# Fitting a nanobody to a helix and a strand edge

A site that combines a helix with an exposed strand poses a mixed chemical problem. The strand offers backbone hydrogen bonds, the helix carries charged and polar groups, and greasy side chains lie between them. Here that site belongs to an AsnC family transcriptional regulator from Litoreibacter albidus, and the binder is a nanobody. Every structure and outcome below is a computed estimate, not a measurement.

Target: MSKMVETNHPVDQMDRKILRALQLDASLSQRDLADKVGMSQSACWRRLKALRDSGVINGQTIRINPQRVGLGLTVFVMVRTKHHSSDWLRLFRQKISAIPNVIDFYRIAGEYDYMFKVMAKDMNDFDRVYQLIIAKVDLDAVTSYITMEAIADQKDLPI

Starting nanobody: QVQLVESGGGVVQAGGSLRLSCAASGSNVKFILMAWYRQAPGNVRRLVAAISSGNGKTNYEDSVRGRFTISRDNAENTVSLQMNSLKPEDTAIYYCNVFSMSESTYIMKHSWGQGTQVTVSS

Structure prediction before any mutation:
Amino acid sequence: MSKMVETNHPVDQMDRKILRALQLDASLSQRDLADKVGMSQSACWRRLKALRDSGVINGQTIRINPQRVGLGLTVFVMVRTKHHSSDWLRLFRQKISAIPNVIDFYRIAGEYDYMFKVMAKDMNDFDRVYQLIIAKVDLDAVTSYITMEAIADQKDLPI
Amino acid sequence: QVQLVESGGGVVQAGGSLRLSCAASGSNVKFILMAWYRQAPGNVRRLVAAISSGNGKTNYEDSVRGRFTISRDNAENTVSLQMNSLKPEDTAIYYCNVFSMSESTYIMKHSWGQGTQVTVSS
Repeated sequence: MSKMVETNHPVDQMDRKILRALQLDASLSQRDLADKVGMSQSACWRRLKALRDSGVINGQTIRINPQRVGLGLTVFVMVRTKHHSSDWLRLFRQKISAIPNVIDFYRIAGEYDYMFKVMAKDMNDFDRVYQLIIAKVDLDAVTSYITMEAIADQKDLPI
Repeated sequence: QVQLVESGGGVVQAGGSLRLSCAASGSNVKFILMAWYRQAPGNVRRLVAAISSGNGKTNYEDSVRGRFTISRDNAENTVSLQMNSLKPEDTAIYYCNVFSMSESTYIMKHSWGQGTQVTVSS
């Protein structure tokens, strides 16, 4: 968990070239990355270190094809909560975040208070996840949308 | 639109039994999960039991496990809660809840009943 949120130097055009190249292929060696963006290896190394230290680069992971690992169903769940005390909301966020199938969790503006993205094997597995949610929290309103197709997800950031 | 009609609440002596019933209706909807919640005075509403329409899987609050049984009649879209060995602590307003899917849009929503009072006297 990063503790750092401080003003650093702005991300410049050369930093953006580095970030774009890494979004396309994070396995590039520092040598190949430096060549691709047109700078020396030492300059590239210093910029990478600064991007990591500042938290602009905040991690490294892999992309997994959900269908190839049996996660064939994605459901967006919109919820409205009945309770508004800070303690209740803190526990609510903690309880929902602890459910592995809830892979994205947002507080939203509008008629609903929160939105989750749930990934599950199928409708039976979604039913199990939903039962876990309602066993832990009381939701005033729930509206859920089944995705029929993931046309575009996991896209790179437009930097 | 989904409509829920609850029945079966009332006053009963400790150790007694009650059976709650909730009939769910709506045009062009499929009922996915049916549930009972309860709210005692001064407390938050909490899940008591739920039953899946697809595979019949049930879930119970620990304090009612072994005493309460949730069941569903698929033909009538009715969910029932058989409450045995009732205790004064079971006194609450009991609410029917359904999670349903529109057959035309596939949107899934909660719907709540108006509640039925259960009072367990010692």

Numbering is sequential along each chain, with no antibody scheme. Swaps are always in the nanobody, and each trial modifies the incumbent, the best design so far.

## Trial 1

Q: What does M108S do in CDR3?

A: Computed binding goes down sharply. M108 lies against target F126, S144 and I146, pairing its backbone with S144. The variant has no reliable pose, and serine is probably too short and polar for this spot.

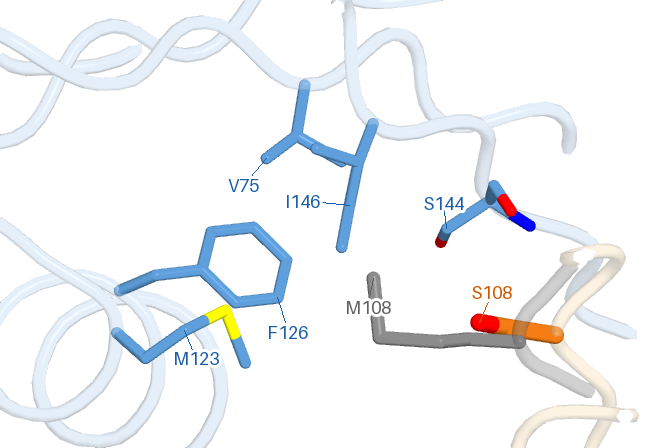
M108S overlaid on the earlier pose near target F126, S144 and I146, with old side chain gray, new orange and target residues blue. The close-ups each come from a single predicted structure, whose polar contacts are dashed; the description keeps to bonds found in a majority of the models.

## Trial 2

Q: How does CDR2 take N55V+T58W+N59D?

A: Computed binding goes far down. The original residues only graze target D127, Q131 and A135, yet the model can no longer place the nanobody confidently. Such light contacts do not explain the loss.

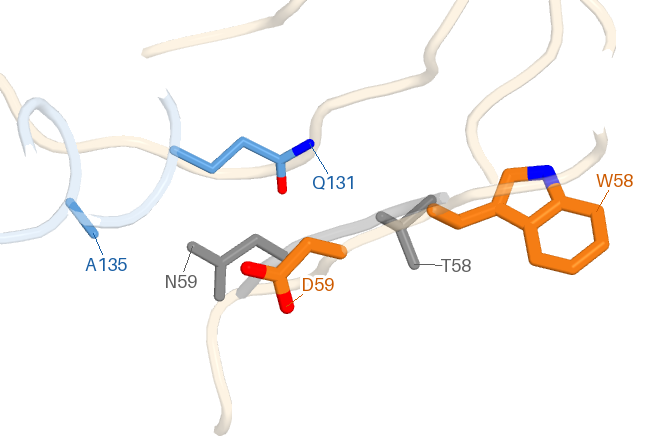
T58W and N59D near target Q131 and A135.

## Trial 3

Q: What about N55T+F99V, spanning CDR2 and CDR3?

A: Computed binding drops steeply. N55 brushes target D127, while F99 rests on target F126 and Y130. The pose becomes uncertain, perhaps because valine cannot replace the ring, though neither swap is isolated.

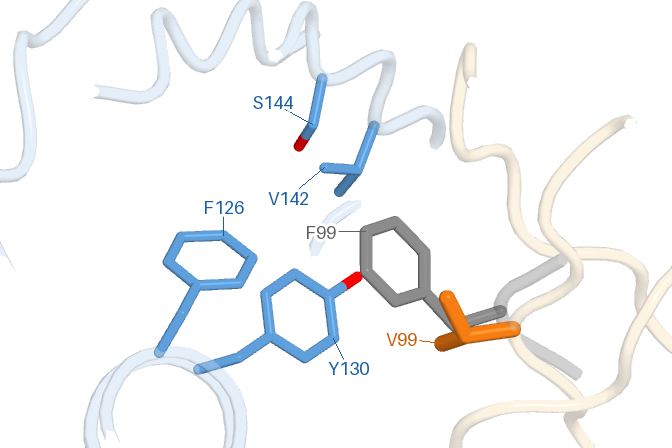
F99V beside target F126 and Y130.

## Trial 4

Q: What follows from S52D+M108N+K109G?

A: A large fall in computed binding, with no dependable pose. Aspartate replaces a serine hydrogen-bonded to target D127, inviting repulsion. Asparagine makes position 108 polar, and glycine removes the side chain resting on target T143. Any could contribute.

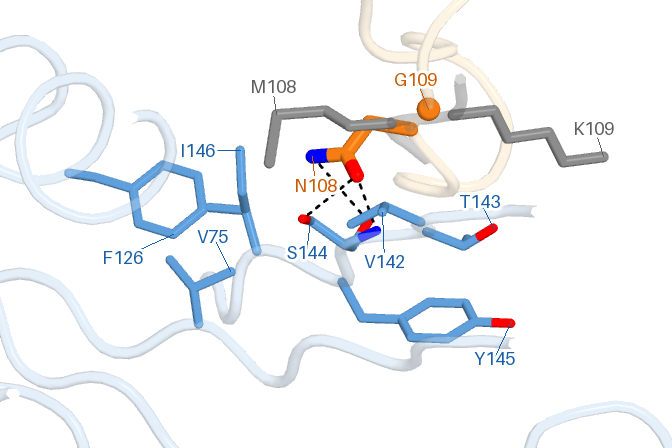
M108N and K109G along target V142 to I146.

## Trial 5

Q: How do the same positions respond to S52N+M108I+K109R?

A: Computed binding again goes far down, leaving the pose unresolved. Each swap keeps its broad chemistry, but changes the shape facing target D127, F126 or T143. This trial cannot separate their effects.

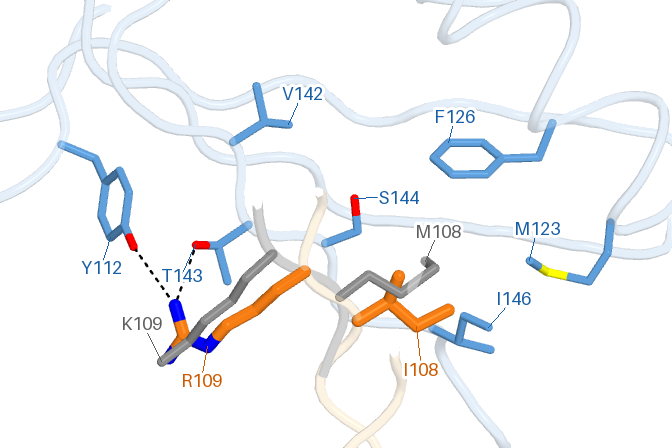
M108I and K109R near target F126, T143 and I146.

## Trial 6

Q: What happens with N59Y+I107V?

A: Computed binding falls heavily. Tyrosine adds bulk where N59 skims target Q131 and A135, and valine shortens the side chain lying on target Y145. With no trustworthy pose, crowding and lost packing both remain possible.

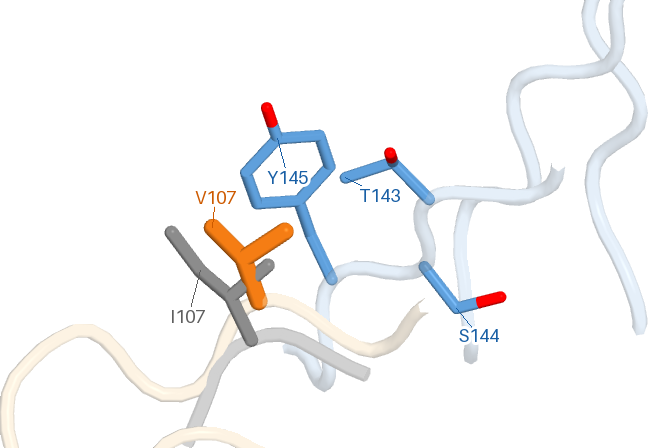
I107V overlaid on the earlier pose beside target Y145.

## Trial 7

Q: Where does A50D+N55T+F99P lead?

A: Computed binding goes down a long way, and no convincing pose emerges. Alongside the swap at 55, a charge arrives near greasy target I134, and proline replaces the ring against target F126 and Y130. Either could plausibly hurt.

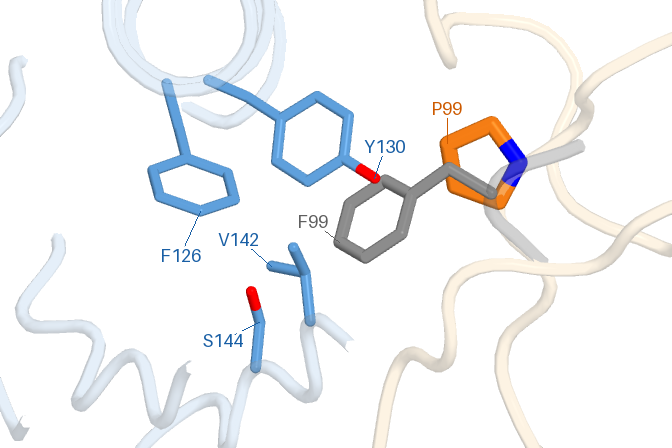
F99P near target F126 and Y130.

## Trial 8

Q: What does K57Y do in CDR2?

A: Computed binding goes down. Tyrosine packs on target Q131, which lysine only brushes, and the nanobody's S52 gains a hydrogen bond to that glutamine. These gains do not explain the decline, but losing a positive charge near target D127 might.

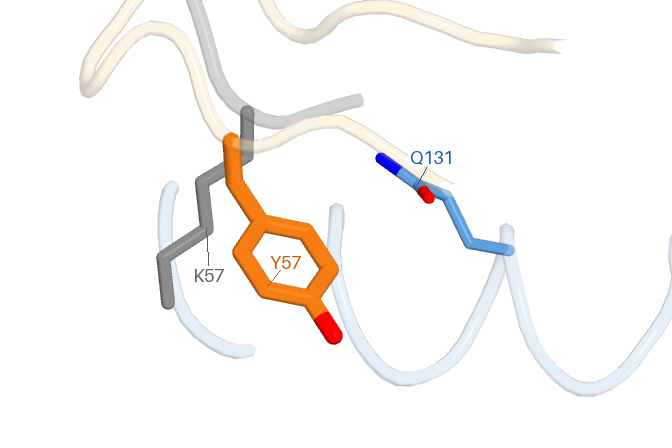
K57Y next to target Q131.

## Trial 9

Q: What does S52N do alone?

A: Computed binding plunges, and the pose is uncertain. Serine's small hydroxyl bonds to target D127, and a larger amide may not fit there. This swap could by itself account for trial 5.

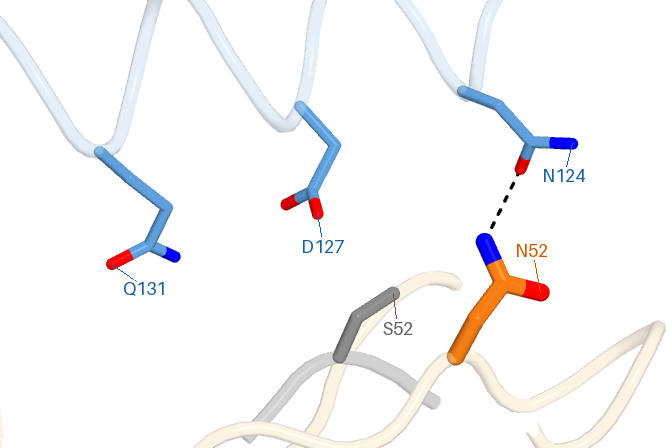
S52N among target N124, D127 and Q131.

## Trial 10

Q: How does K57R fare?

A: Computed binding goes up, making this the incumbent. Where lysine hardly reaches the helix, arginine forms a salt bridge with target D127, hydrogen-bonds to the backbone of target N124 and packs along target R128 and Q131. Its own backbone bonds to Q131, as does the nanobody's S52. The charge is unchanged, so arginine's reach and broad hydrogen-bonding tip probably make the difference.

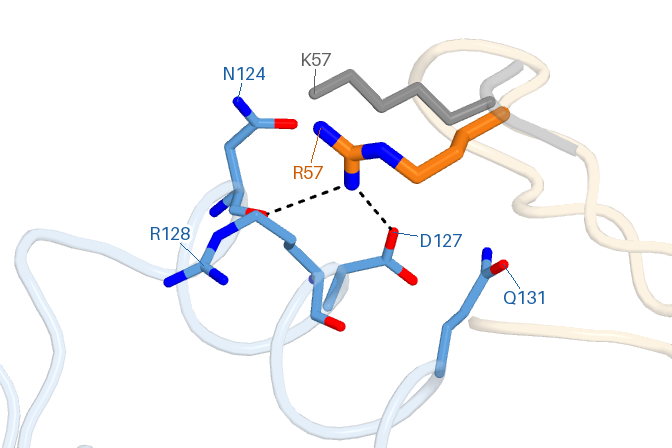
K57R with target N124, D127, R128 and Q131.

## Trial 11

Q: What comes of N55A+K109Y?

A: Computed binding holds about level, and the incumbent stays. Alanine gives up the hydrogen bond N55 now makes to target N124, while tyrosine only skims target V142 and T143, losing lysine's packing on T143. Both contacts look dispensable, unless opposing effects cancel.

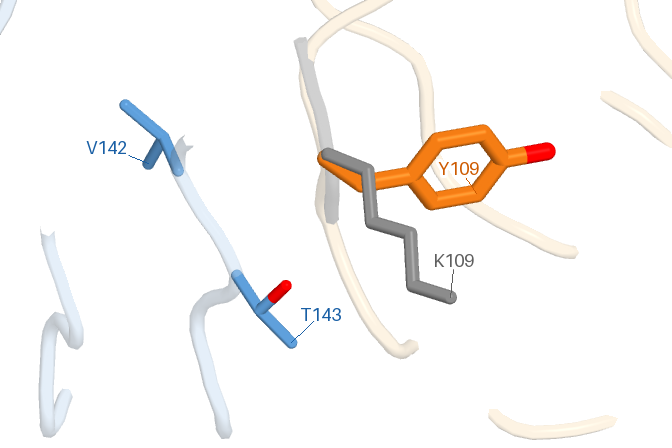
K109Y near target V142 and T143.

## Trial 12

Q: How does CDR3 respond to F99Y+K109R?

A: Computed binding rises, and both swaps carry forward. Tyrosine keeps the ring against target F126 and Y130 and adds a hydrogen bond to target S144. Arginine rests on target T143 much as lysine does. The new hydroxyl is a plausible cause, but is not tested alone.

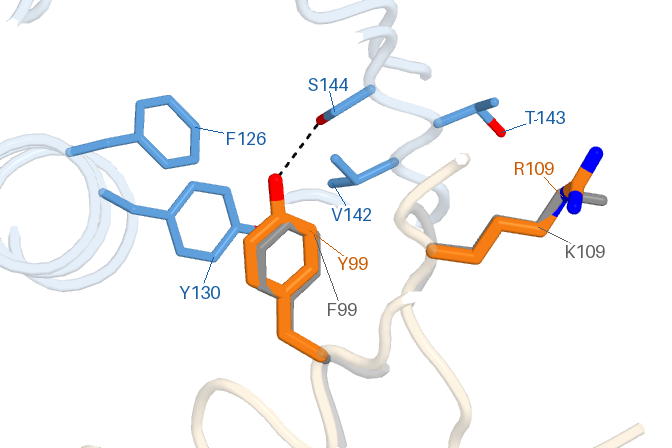
F99Y and K109R near target F126, Y130, T143 and S144.

## Trial 13

Q: What does L33P do in CDR1?

A: Computed binding goes down greatly. L33 leans on target Q131, and the variant cannot be placed with confidence. Proline's shorter reach and constrained backbone may suit this position less well.

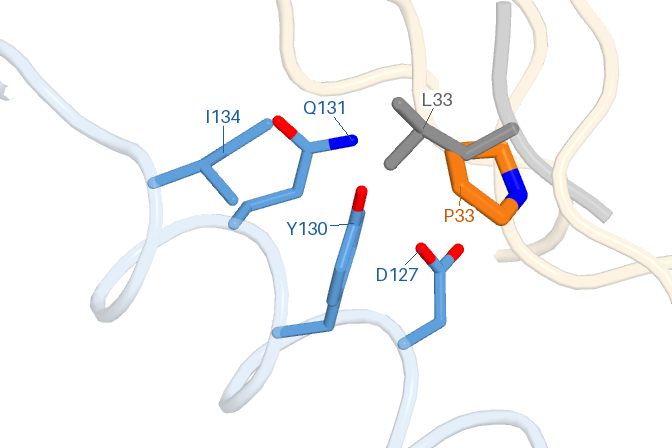
L33P near target D127, Y130 and Q131.

## Trial 14

Q: What is the effect of I32L+Y106G+H110M?

A: Computed binding goes up, and this becomes the incumbent. Methionine gives up histidine's hydrogen bond to target Y130 and adds packing on target A141, keeping the packing and backbone pairing with target V142. Positions 32 and 106 touch only lightly before and after.

Elsewhere, the nanobody's L33 settles on target Y130, R109 trades packing for a hydrogen bond to target T143, and R45 loses a salt bridge to target D140. A flexible, greasy side chain may suit position 110, but the credit belongs to the set.

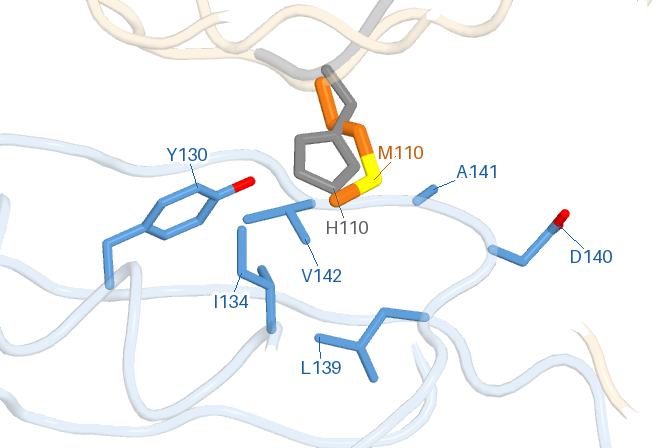
H110M near target Y130, A141 and V142.

## Trial 15

Q: What happens with L33P+R57F?

A: Computed binding declines. Phenylalanine keeps packing on target Q131 but loses arginine's salt bridge and hydrogen bonds, a likely cost. Proline sits on target D127 and Y130, where leucine covers Y130 and Q131. The nanobody's N55 lets go of target N124, and Y99 shifts from target F126 toward V142. The contacts do not explain why this falls less than L33P does in trial 13.

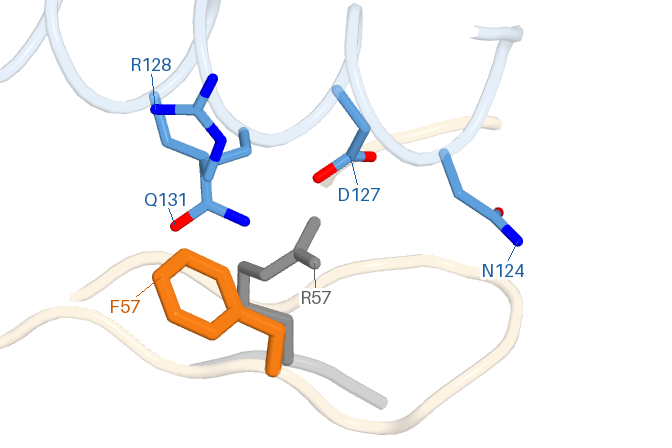
R57F facing target N124, D127, R128 and Q131.

## Trial 16

Q: And R57Y+Y99A?

A: Computed binding goes far down. Tyrosine at 57 merely grazes target Q131, with arginine's polar contacts gone. Alanine still meets target Y130 but loses F126 and the hydrogen bond to S144. The nanobody's M108 also slips from target I146 toward Y130. Weakening the hold on helix and strand together probably explains the size of the drop.

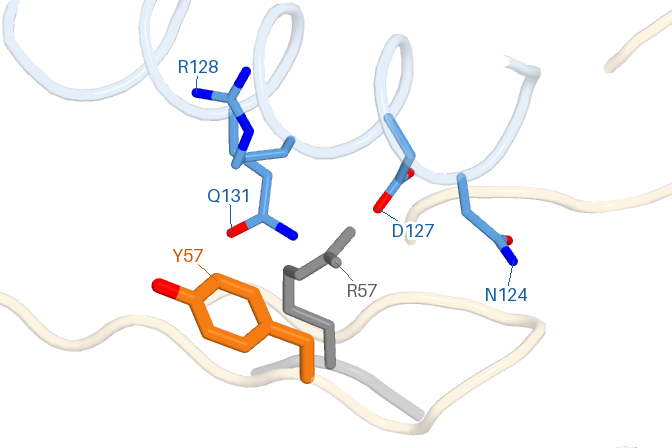
R57Y near target N124, D127, R128 and Q131.

## Trial 17

Q: What does M108T do?

A: Computed binding goes down sharply, with no credible pose. Like serine, threonine probably cannot span target F126, S144 and I146 as methionine does.

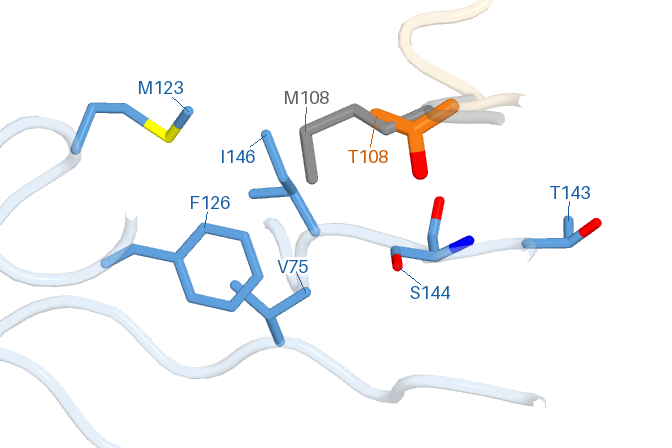
M108T overlaid on the earlier pose near target F126, S144 and I146.

## What this target wants

The best design is the incumbent from trial 14, carrying I32L+K57R+F99Y+Y106G+K109R+H110M. Its modelled interface is confident, and its computed binding is far above the start.

Final nanobody: QVQLVESGGGVVQAGGSLRLSCAASGSNVKFLLMAWYRQAPGNVRRLVAAISSGNGRTNYEDSVRGRFTISRDNAENTVSLQMNSLKPEDTAIYYCNVYSMSESTGIMRMSWGQGTQVTVSS

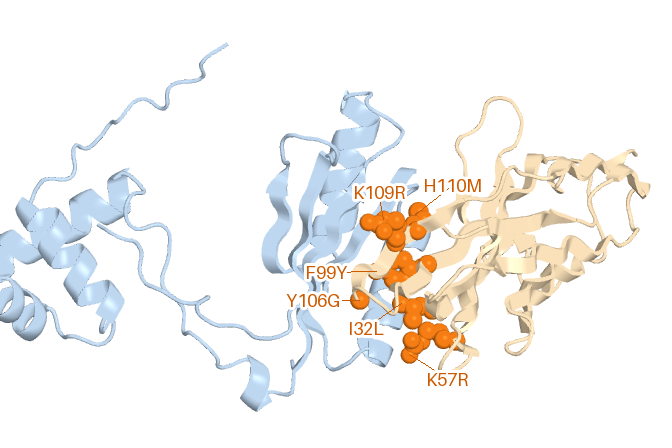
The final complex, with target pale blue, nanobody pale orange and side chains that differ from the start as orange spheres.

Along the strand, the predictions favor CDR3 backbone pairing from positions 108 and 110 to target S144 and V142. They favor a long, greasy methionine at 108 and, on evidence from combined swaps, an aromatic ring at 99 against target F126 and Y130. Tyrosine at 99 and methionine at 110 both belong to improved designs, while 109 seems more tolerant.

On the helix, the predictions favor arginine at 57 to meet target D127, a small serine at 52 and leucine at 33. Framework residues complete the modelled interface, though no trial varies them: V44 on target H83, R45 with D138, L47 on I134 and A135, and W112 bonding to the backbone of D140.

The computed results argue against short polar residues at 108, aromatics at 57, asparagine at 52, proline at 33 and, less directly, small side chains at 99.